Antibody Fv design against a divalent cation tolerance protein from Streptosporangiaceae

Target sequence: MIGFQGESSDIYGLAAHERSVVVADHVQVQTTVDSAESGANLARSITEARLAACVQISSPIRSIYWWQGEIEEAEEFQLFIKTTVDRLAGLERHIKANHPYDTPEIIVVPIVGGSAEYLGWITEETR

Starting Fv, with the heavy chain (HC) and light chain (LC) each numbered sequentially: VH: QVQLQESGAEVMKPGASVKISCKATGYTYGLQYMEWVKQRPGHGLEWIGEILLNFLAAYYNEKFKGKATFTADTSSNTAYMQLSSLTSEDSAVYYCAREINNDPYWGQGTTLTVSS VL: DIELTQSPATLSVTPGDSVSLSCRASQSILKEFHWYQQKSHESPRLLIKYATKLASGIPSRFSGSGSGTDFTLSINSVETEDFGMYFCQQLYGPPLTFGGGTKLEIK

Co-folded model of the target and the binder:
Amino acid sequence: MIGFQGESSDIYGLAAHERSVVVADHVQVQTTVDSAESGANLARSITEARLAACVQISSPIRSIYWWQGEIEEAEEFQLFIKTTVDRLAGLERHIKANHPYDTPEIIVVPIVGGSAEYLGWITEETR
Amino acid sequence: QVQLQESGAEVMKPGASVKISCKATGYTYGLQYMEWVKQRPGHGLEWIGEILLNFLAAYYNEKFKGKATFTADTSSNTAYMQLSSLTSEDSAVYYCAREINNDPYWGQGTTLTVSS
Amino acid sequence: DIELTQSPATLSVTPGDSVSLSCRASQSILKEFHWYQQKSHESPRLLIKYATKLASGIPSRFSGSGSGTDFTLSINSVETEDFGMYFCQQLYGPPLTFGGGTKLEIK
């Protein structure tokens, strides 16, 4: 029986505390930076280290968030990093060491599917 | 307030296998990996490898492939390292270590003694 | 494998002295580098993360500098509790190797 917390008592079997194992070989990692230049520098260093096959940098985004009890906003740039699971530990260390923020956003999104040629290319370029 | 608690000291005979546990207390988000490190007197620290708990994906230092096997029980937040075909060279203190909220934390160490 | 060379092997000092410990990598590892302290019969304790960032709960007399291949741990006004072993570790690429250590001992 999987336990449940913080949601309706009618949701049977949902386990808010149970840790799921993810089945995927490829992932998209997401982080944000405060300038296009910072984004390009980080993206280049990630790619040069073979920690990713590709890093895409967004146009400017507007972030609206809670900070110290207040809602703040900032202009940021999103990085979309295409890589493999075996690169995740190294990639996270690289981001934490080289990111302009002290506590950077690092989100891992599993890639559940895609064209075989593209996913194979990600694998090939992260070797 | 995060702690890593390793299993107790072990005395083993050559050729046996041993399984060392490392339980994390406290709750964390994000990538959940556990590092394993060997320390022999006079030989410093050697990285054995790591397991990424989110994917149950293990990666080994080539020197320890075939010697060490990592597993985990994610429901109890416990990682395991099995050492096989023990020899006197395996006598050491074994540490688990984990980065939690950007700080690495180390277990207290498990002393393994392999003697006939 | 990325090799880390620590120097000196032993450093004998009097409490109150200021000291620097060196760790050199065999290739650039950017800032993917930690410093640890290990006292007798204890597990390693993180001092400096990512080359320059002071770890939680570590006194400000400890500081780290460097990037690339040359890294320095500085201890301003050594206290009696600071004697022990100091290790560096690179996190740039597997295997995540350690330096051989520097023993900081009382003169």
């Amino acid at each position: 029986m999987i336990g449940f917390q913080g949601e309706s008592s009618d949701i049977y079997g949902l386990a808010a505390h149970e840790r799921s194992v993810v089945v995927a070989d490829h992932v998209q990692v997401q982080t944000t930076v405060d300038s296009a230049e910072s984004g390009a520098n980080l993206a280049r260093s990630i790619t040069e280290a073979r920690l990713a096959a590709c890093v895409q940098i967004s146009s400017p985004i507007r972030s609206i968030y809670w900070w110290q009890g207040e809602i703040e906003e900032a202009e940021e740039f999103q990085l979309f990093i295409k890589t493999t699971v075996d690169r995740l530990a190294g990639l996270e260390r690289h981001i934490k060491a080289n990111h302009p923020y002290d506590t950077p956003e690092i989100i891992v999104v599993p890639i559940v599917g895609g064209s075989a040629e593209y996913l194979g290319w990600i694998t090939e370029e992260t070797r | 307030q995060v702690q890593l608690q390793e299993s107790g000291a072990e005395v083993m005979k050559p050729g046996a296998s041993v399984k060392i546990s490392c339980k994390a207390t406290g709750y964390t988000y994000g990538l959940q990996y556990m590092e394993w490190v060997k320390q022999r007197p006079g030989h410093g620290l050697e990285w054995i490898g790591e397991i990424l708990l989110n994917f149950l994906a293990a990666y080994y230092n080539e020197k320890f492939k075939g010697k060490a096997t990592f597993t985990a029980d994610t429901s109890s937040n416990t990682a395991y390292m099995q050492l096989s075909s023990l020899t006197s060279e395996d006598s050491a203190v074994y540490y688990c270590a984990r980065e939690i909220n950007n700080d690495p934390y180390w277990g207290q160490g498990t002393t393994l003694t392999v003697s006939s | 494998d990325i090799e880390l060379t620590q120097s000196p092997a032993t450093l004998s000092v009097t409490p109150g002295d200021s000291v620097s410990l060196s760790c050199r990598a065999s290739q650039s590892i950017l800032k993917e580098f930690h410093w640890y302290q290990q006292k007798s019969h204890e597990s390693p304790r993180l001092l400096i993360k990512y080359a320059t960032k002071l770890a939680s709960g570590i006194p400000s007399r400890f500081s780290g500098s460097g990037s690339g291949t040359d890294f320095t741990l500085s201890i301003n006004s050594v206290e009696t509790e600071d004697f022990g072993m100091y290790f560096c570790q690179q996190l740039y690429g597997p295997p995540l190797t350690f330096g051989g250590g520097t023993k900081l001992e009382i003169k």

All structures and binding outcomes described here were computed, and none was measured in an experiment.

1. The first design introduced LC L30G into the starting Fv, which served as the reference, meaning the best design so far. LC Leu30, in CDR-L1, only grazed target His94 and Asn98. Predicted binding was essentially unchanged, and the reference was kept. Glycine made no lasting contact with the target, while LC Glu32 gained a hydrogen bond to the backbone of target His94. A side chain that contributed so little contact was probably cheap to remove.

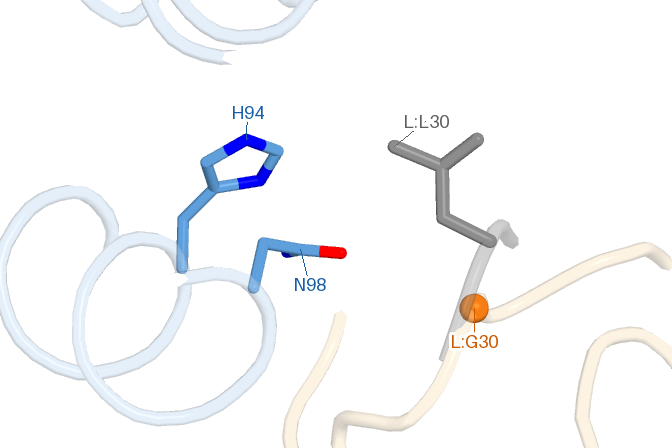
LC L30G beside target His94 and Asn98, with the old side chain in gray, the new one in orange and target residues in blue. In every panel, a dashed line is a polar contact in that particular model; the text counts only contacts that most of the models share.

2. This design combined HC Y33Q/LC E32D. HC Tyr33, in CDR-H1, brushed target Glu92 and Arg93, while LC Glu32, in CDR-L1, lay against target His94 and hydrogen-bonded to it. Predicted binding was improved, and the design became the reference. HC Gln33 had no stable target contact. LC Asp32 kept both interactions with His94 and added a hydrogen bond to target Asn98, and LC Tyr92 settled against target Ala49. Aspartate is one methylene shorter than glutamate, which may have placed its carboxylate where it could serve two polar groups on the same helix. Because the mutations came together, neither could be credited alone.

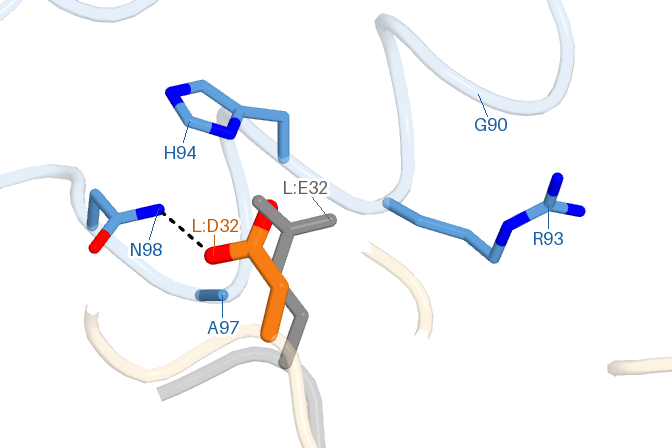
LC E32D among target Gly90, Arg93, His94, Ala97 and Asn98.

3. The mutations here were LC D32E/Y50T. LC Asp32 hydrogen-bonded to target His94 and Asn98, and LC Tyr50, in CDR-L2, rested on target Lys96 and Ala97. Computed binding went down sharply, so the design 2 reference stood. Glu32 still held His94 and touched Ala97, but lacked the bond to Asn98. Thr50 reached only Ala97, and HC Asn102 no longer packed against Lys96. Two new hydrogen bonds involving backbone atoms, from HC Tyr59 to target Asp86 and from LC Leu91 to target Arg93, did not compensate. A broad aromatic ring can cover the aliphatic stem of a lysine as threonine cannot, so lost coverage may have compounded the lost Asn98 bond.

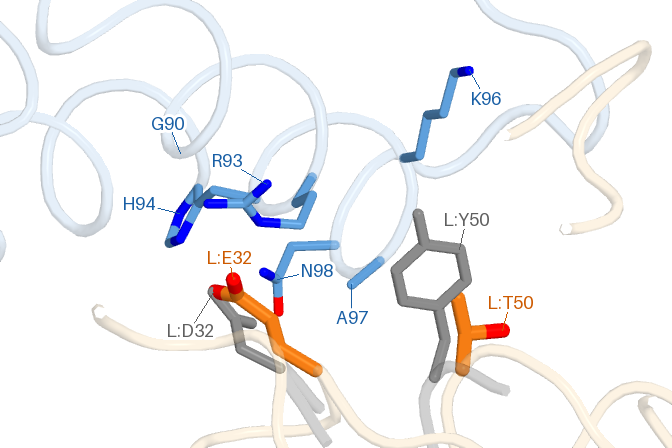
LC D32E/Y50T with target Arg93, His94, Lys96, Ala97 and Asn98.

4. Next came HC F55L/LC D32E. HC Phe55, in CDR-H2, sat on a hydrophobic patch formed by target Val22, Val27, Val85 and Leu88, and LC Asp32 bridged target His94 and Asn98. By the model, this design was much less likely to bind, and it was discarded. Leu55 merely skimmed Val85 and Leu88, and the neighboring HC Asn54 lost its backbone-to-backbone hydrogen bond with target Val22. Glu32 again missed Asn98. Leucine is hydrophobic but was probably too small to span a patch assembled from loop, strand and helix residues, although its share of the loss was not isolated.

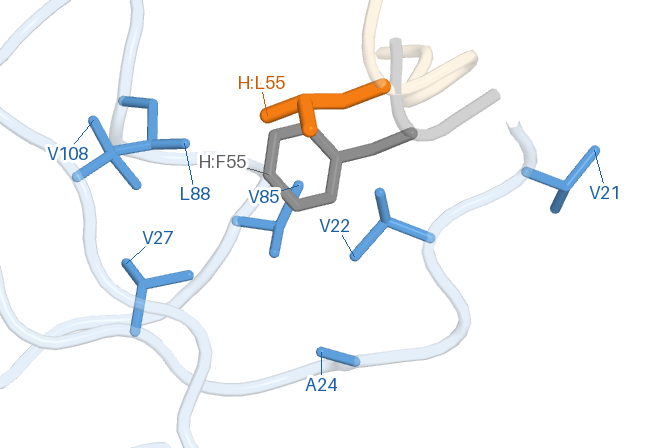
HC F55L at the target surface that includes Val22, Val27, Val85 and Leu88.

5. This design carried HC E99Q/LC L30I. In the reference, HC Glu99 of CDR-H3 made marginal contact with target Arg93 and Lys96, and LC Leu30 leaned on target Asn98. The pair was predicted to be harmful and was not kept. Gln99 lightly touched Arg93 alone, and Ile30 had only glancing contacts with target Ser45, His94 and Asn98. HC Glu35 lost its salt bridge to Arg93, and HC Asn102 lost both its hydrogen bond and its packing with Lys96, though LC Lys53 gained a salt bridge to target Asp102. Removing a negative charge beside two basic residues was a plausible cause, since electrostatic attraction does not require tight contact. An effect of the isoleucine could not be excluded.

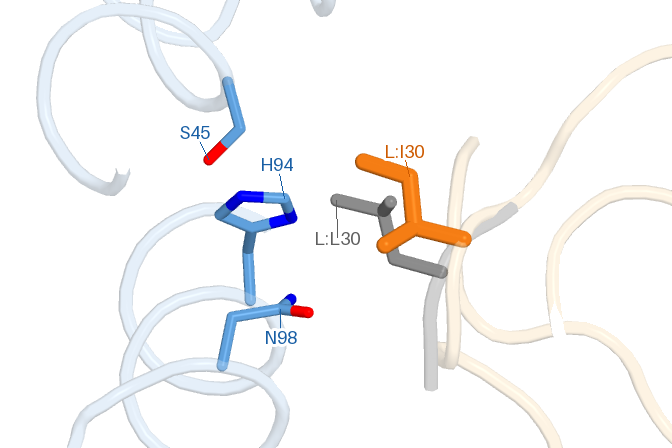
LC L30I near target Ser45, His94 and Asn98.

6. The next pair was HC E35R/L56A. HC Glu35, in CDR-H1, formed a salt bridge with target Arg93, and HC Leu56, in CDR-H2, packed against target Val21. Predicted binding was greatly reduced, leaving the reference in place. Arg35 put a positive charge close to Arg93, Ala56 contacted target Phe4 instead of Val21, and LC Asp32 stopped packing on target His94. Turning an attraction into a repulsion likely did harm, and shortening the leucine may have added to it.

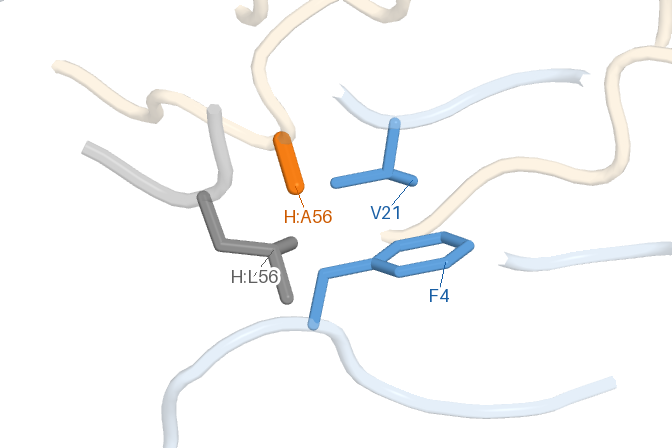
HC L56A with target Phe4 and Val21.

7. A single mutation, HC Y59W, changed a CDR-H2 tyrosine that lay against target Asp86. It was predicted to be harmless but no real help, and the reference was retained. Tryptophan packed on the same aspartate. The larger ring apparently found no further surface to use.

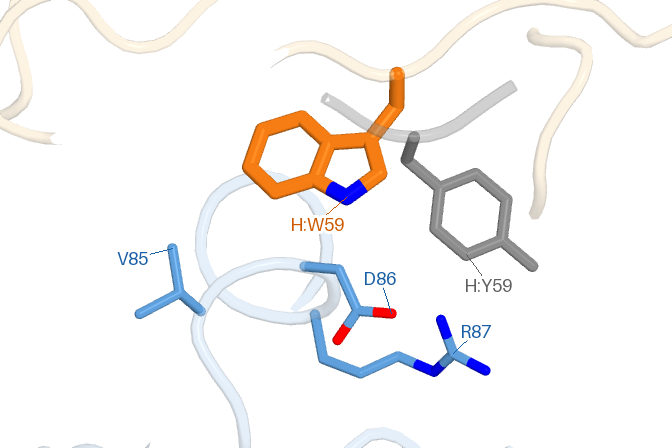
HC Y59W next to target Val85, Asp86 and Arg87.

8. This design paired HC T28S/P104K. Neither HC Thr28, in CDR-H1, nor HC Pro104, in CDR-H3, had a persistent contact with the target. Computed binding went up, and this design replaced design 2 as the reference. The new serine and lysine also stayed clear of the target. Elsewhere, LC Tyr50 gained packing on target Arg93, while HC Glu35 lost its salt bridge to that residue. These contacts did not clearly explain the gain. Replacing a proline frees the backbone and might have adjusted CDR-H3, but the two mutations were never tested separately.

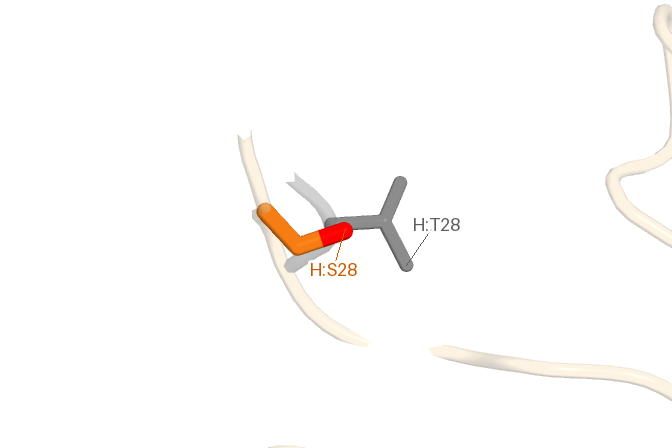
HC T28S, with no target residue near enough to be drawn.

9. The mutations were HC L52M/LC D32R. HC Leu52, in CDR-H2, packed on target Leu88, and LC Asp32 was engaged with target His94 and Asn98. The model rated the design far less likely to bind, and it was dropped. The complex could not be placed with confidence, so no new contacts could be assigned. A long, positive arginine was probably a poor substitute for a short carboxylate beside a helix bearing Arg93 and Lys96. The more flexible methionine may also have contributed.

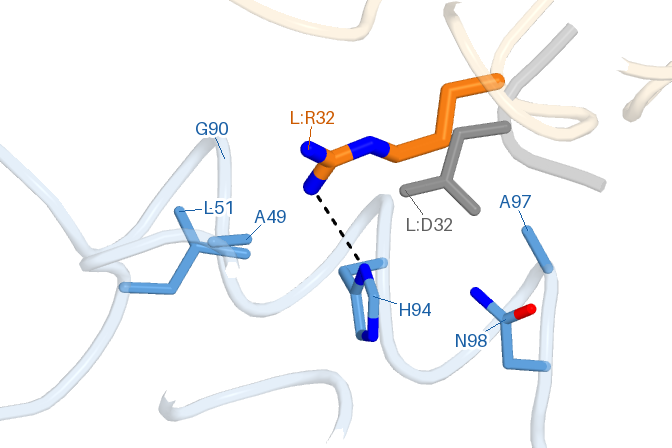
LC D32R with target residues including Ala49, His94, Ala97 and Asn98.

10. HC Q33Y/LC D32E restored the starting residues at both positions. HC Gln33 had only slight contact with target Ala89 and Arg93, whereas LC Asp32 bonded to target His94 and Asn98. Predicted binding was reduced, and design 8 remained the reference. Tyr33 grazed target Glu92 and Arg93, and Glu32 kept His94 without Asn98. HC Leu31 gained contact with target Val108, but three packing contacts disappeared: LC Leu30 with Asn98, LC Tyr50 with Arg93 and LC Tyr92 with target Ala49. This supported the value of the design 2 pair. Every return to glutamate had cost the Asn98 bond and accompanied a decline, which suggested a preference for aspartate, although a second mutation was always present.

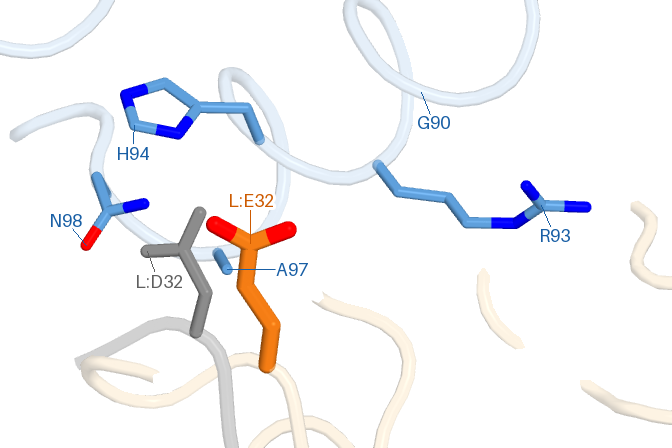
LC D32E facing target Arg93, His94, Ala97 and Asn98.

11. LC L30S replaced the CDR-L1 leucine that rested against target Asn98. Computed binding stayed about level, and the mutation was not adopted. Serine made only faint contact with target His94 and Asn98. Together with the glycine in design 1, this implied that the leucine's packing was dispensable.

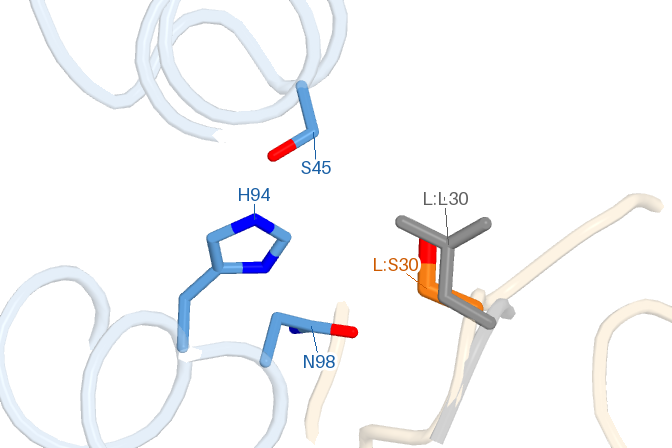
LC L30S alongside target Ser45, His94 and Asn98.

12. This design joined HC E50N/LC K31H. HC Glu50, in CDR-H2, made a salt bridge to target Arg93, and LC Lys31, in CDR-L1, packed on target Ala97. The combination was predicted to be very harmful, so the reference did not change. Asn50 only brushed target Ala89, and LC Tyr50 lost its packing on Arg93. His31 kept Ala97 and added a hydrogen bond to target Asn98, HC Gln33 hydrogen-bonded to Arg93, and LC Lys53 paired with target Asp102. With the HC Glu35 bridge already gone, Glu50 had supplied the remaining salt bridge to Arg93, and these new contacts probably could not replace it. The histidine's own effect remained unknown.

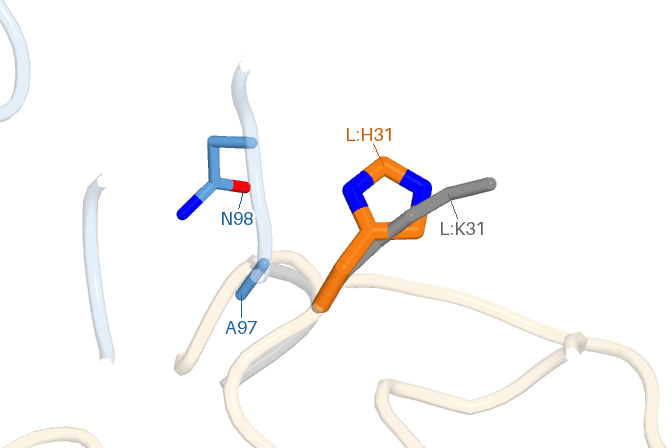
LC K31H beside target Ala97 and Asn98.

13. LC P95A altered a CDR-L3 proline that had no regular contact with the target. By the model, the design was more likely to bind, and it became the reference. Alanine made no steady contact either, but the backbone of LC Lys31 gained a hydrogen bond to target Asn98, while HC Leu31 lost its packing on target Glu92. The gain belonged to this single mutation, yet its mechanism was unclear. Releasing the proline's constraint may have let the LC loops sit better on the target.

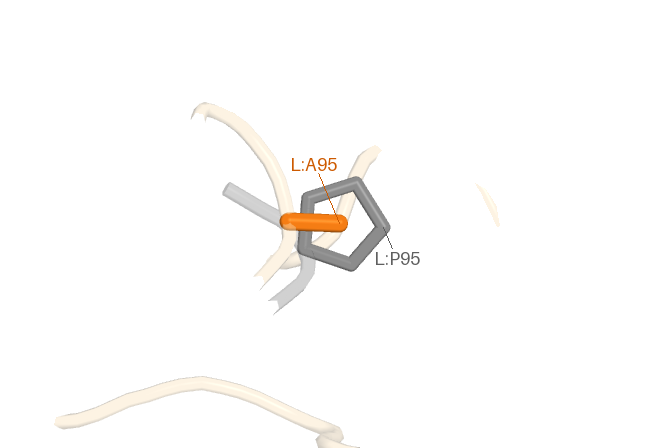
LC P95A, with no target residue close enough to appear.

14. HC Y59K replaced the CDR-H2 tyrosine, which by then lay against target Asp86 and Arg87. Predicted binding was effectively unchanged, and the reference was kept. Lysine lost that packing and brought a like charge near Arg87, with no evident penalty. Since tryptophan had also been tolerated, this position probably contributed little.

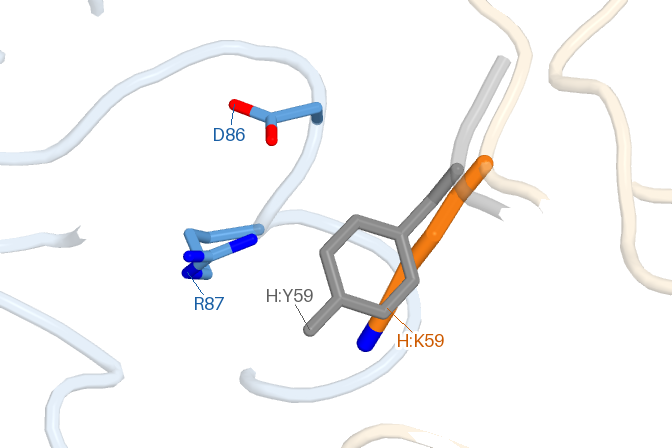
HC Y59K near target Asp86 and Arg87.

The best design overall was design 13, which carried HC T28S/Y33Q/P104K and LC E32D/P95A. Its predicted binding was greatly improved over the start, and its interface was modelled with confidence.

Final sequence: VH: QVQLQESGAEVMKPGASVKISCKATGYSYGLQQMEWVKQRPGHGLEWIGEILLNFLAAYYNEKFKGKATFTADTSSNTAYMQLSSLTSEDSAVYYCAREINNDKYWGQGTTLTVSS VL: DIELTQSPATLSVTPGDSVSLSCRASQSILKDFHWYQQKSHESPRLLIKYATKLASGIPSRFSGSGSGTDFTLSINSVETEDFGMYFCQQLYGPALTFGGGTKLEIK

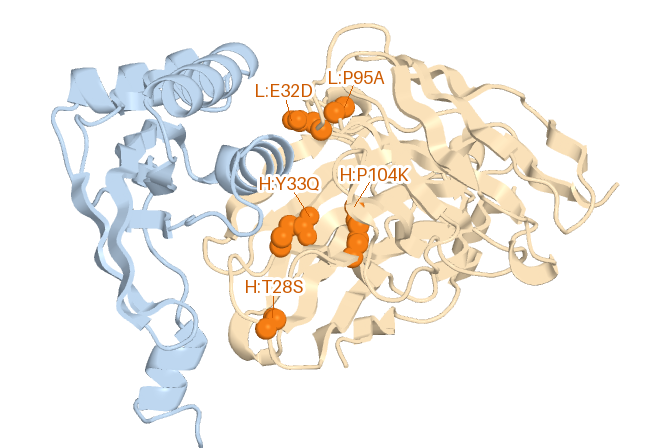
The final complex, with the target in pale blue, the binder in pale orange and side chains that differ from the start as orange spheres.

The predictions favored a binder that met two kinds of surface on this target. On the hydrophobic side, they favored a large aromatic at HC 55 over target Val22, Val85 and Leu88, flanked by leucines at HC 31 and 52 on Leu88 and at HC 56 on Val21, with the HC Asn54 backbone bonded to Val22. Along the polar helix from target Arg93 to Asn98, they favored acidic residues at HC 50 and 99 near Arg93, asparagine at HC 102 for Lys96, a short carboxylate at LC 32 for His94 and Asn98, and tyrosine at LC 50 across Arg93, Lys96 and Ala97.

Away from direct contact, the model preferred alanine to proline at LC 95, and HC Ser28 with Lys104 as a pair. HC 59 accepted tryptophan or lysine, and LC 30 accepted glycine or serine. The changes to avoid, all inferred from paired mutations, were arginine at HC 35 or LC 32, neutralizing HC Glu50 or Glu99, lengthening LC Asp32, and shrinking the aromatic side chains at HC 55 and LC 50.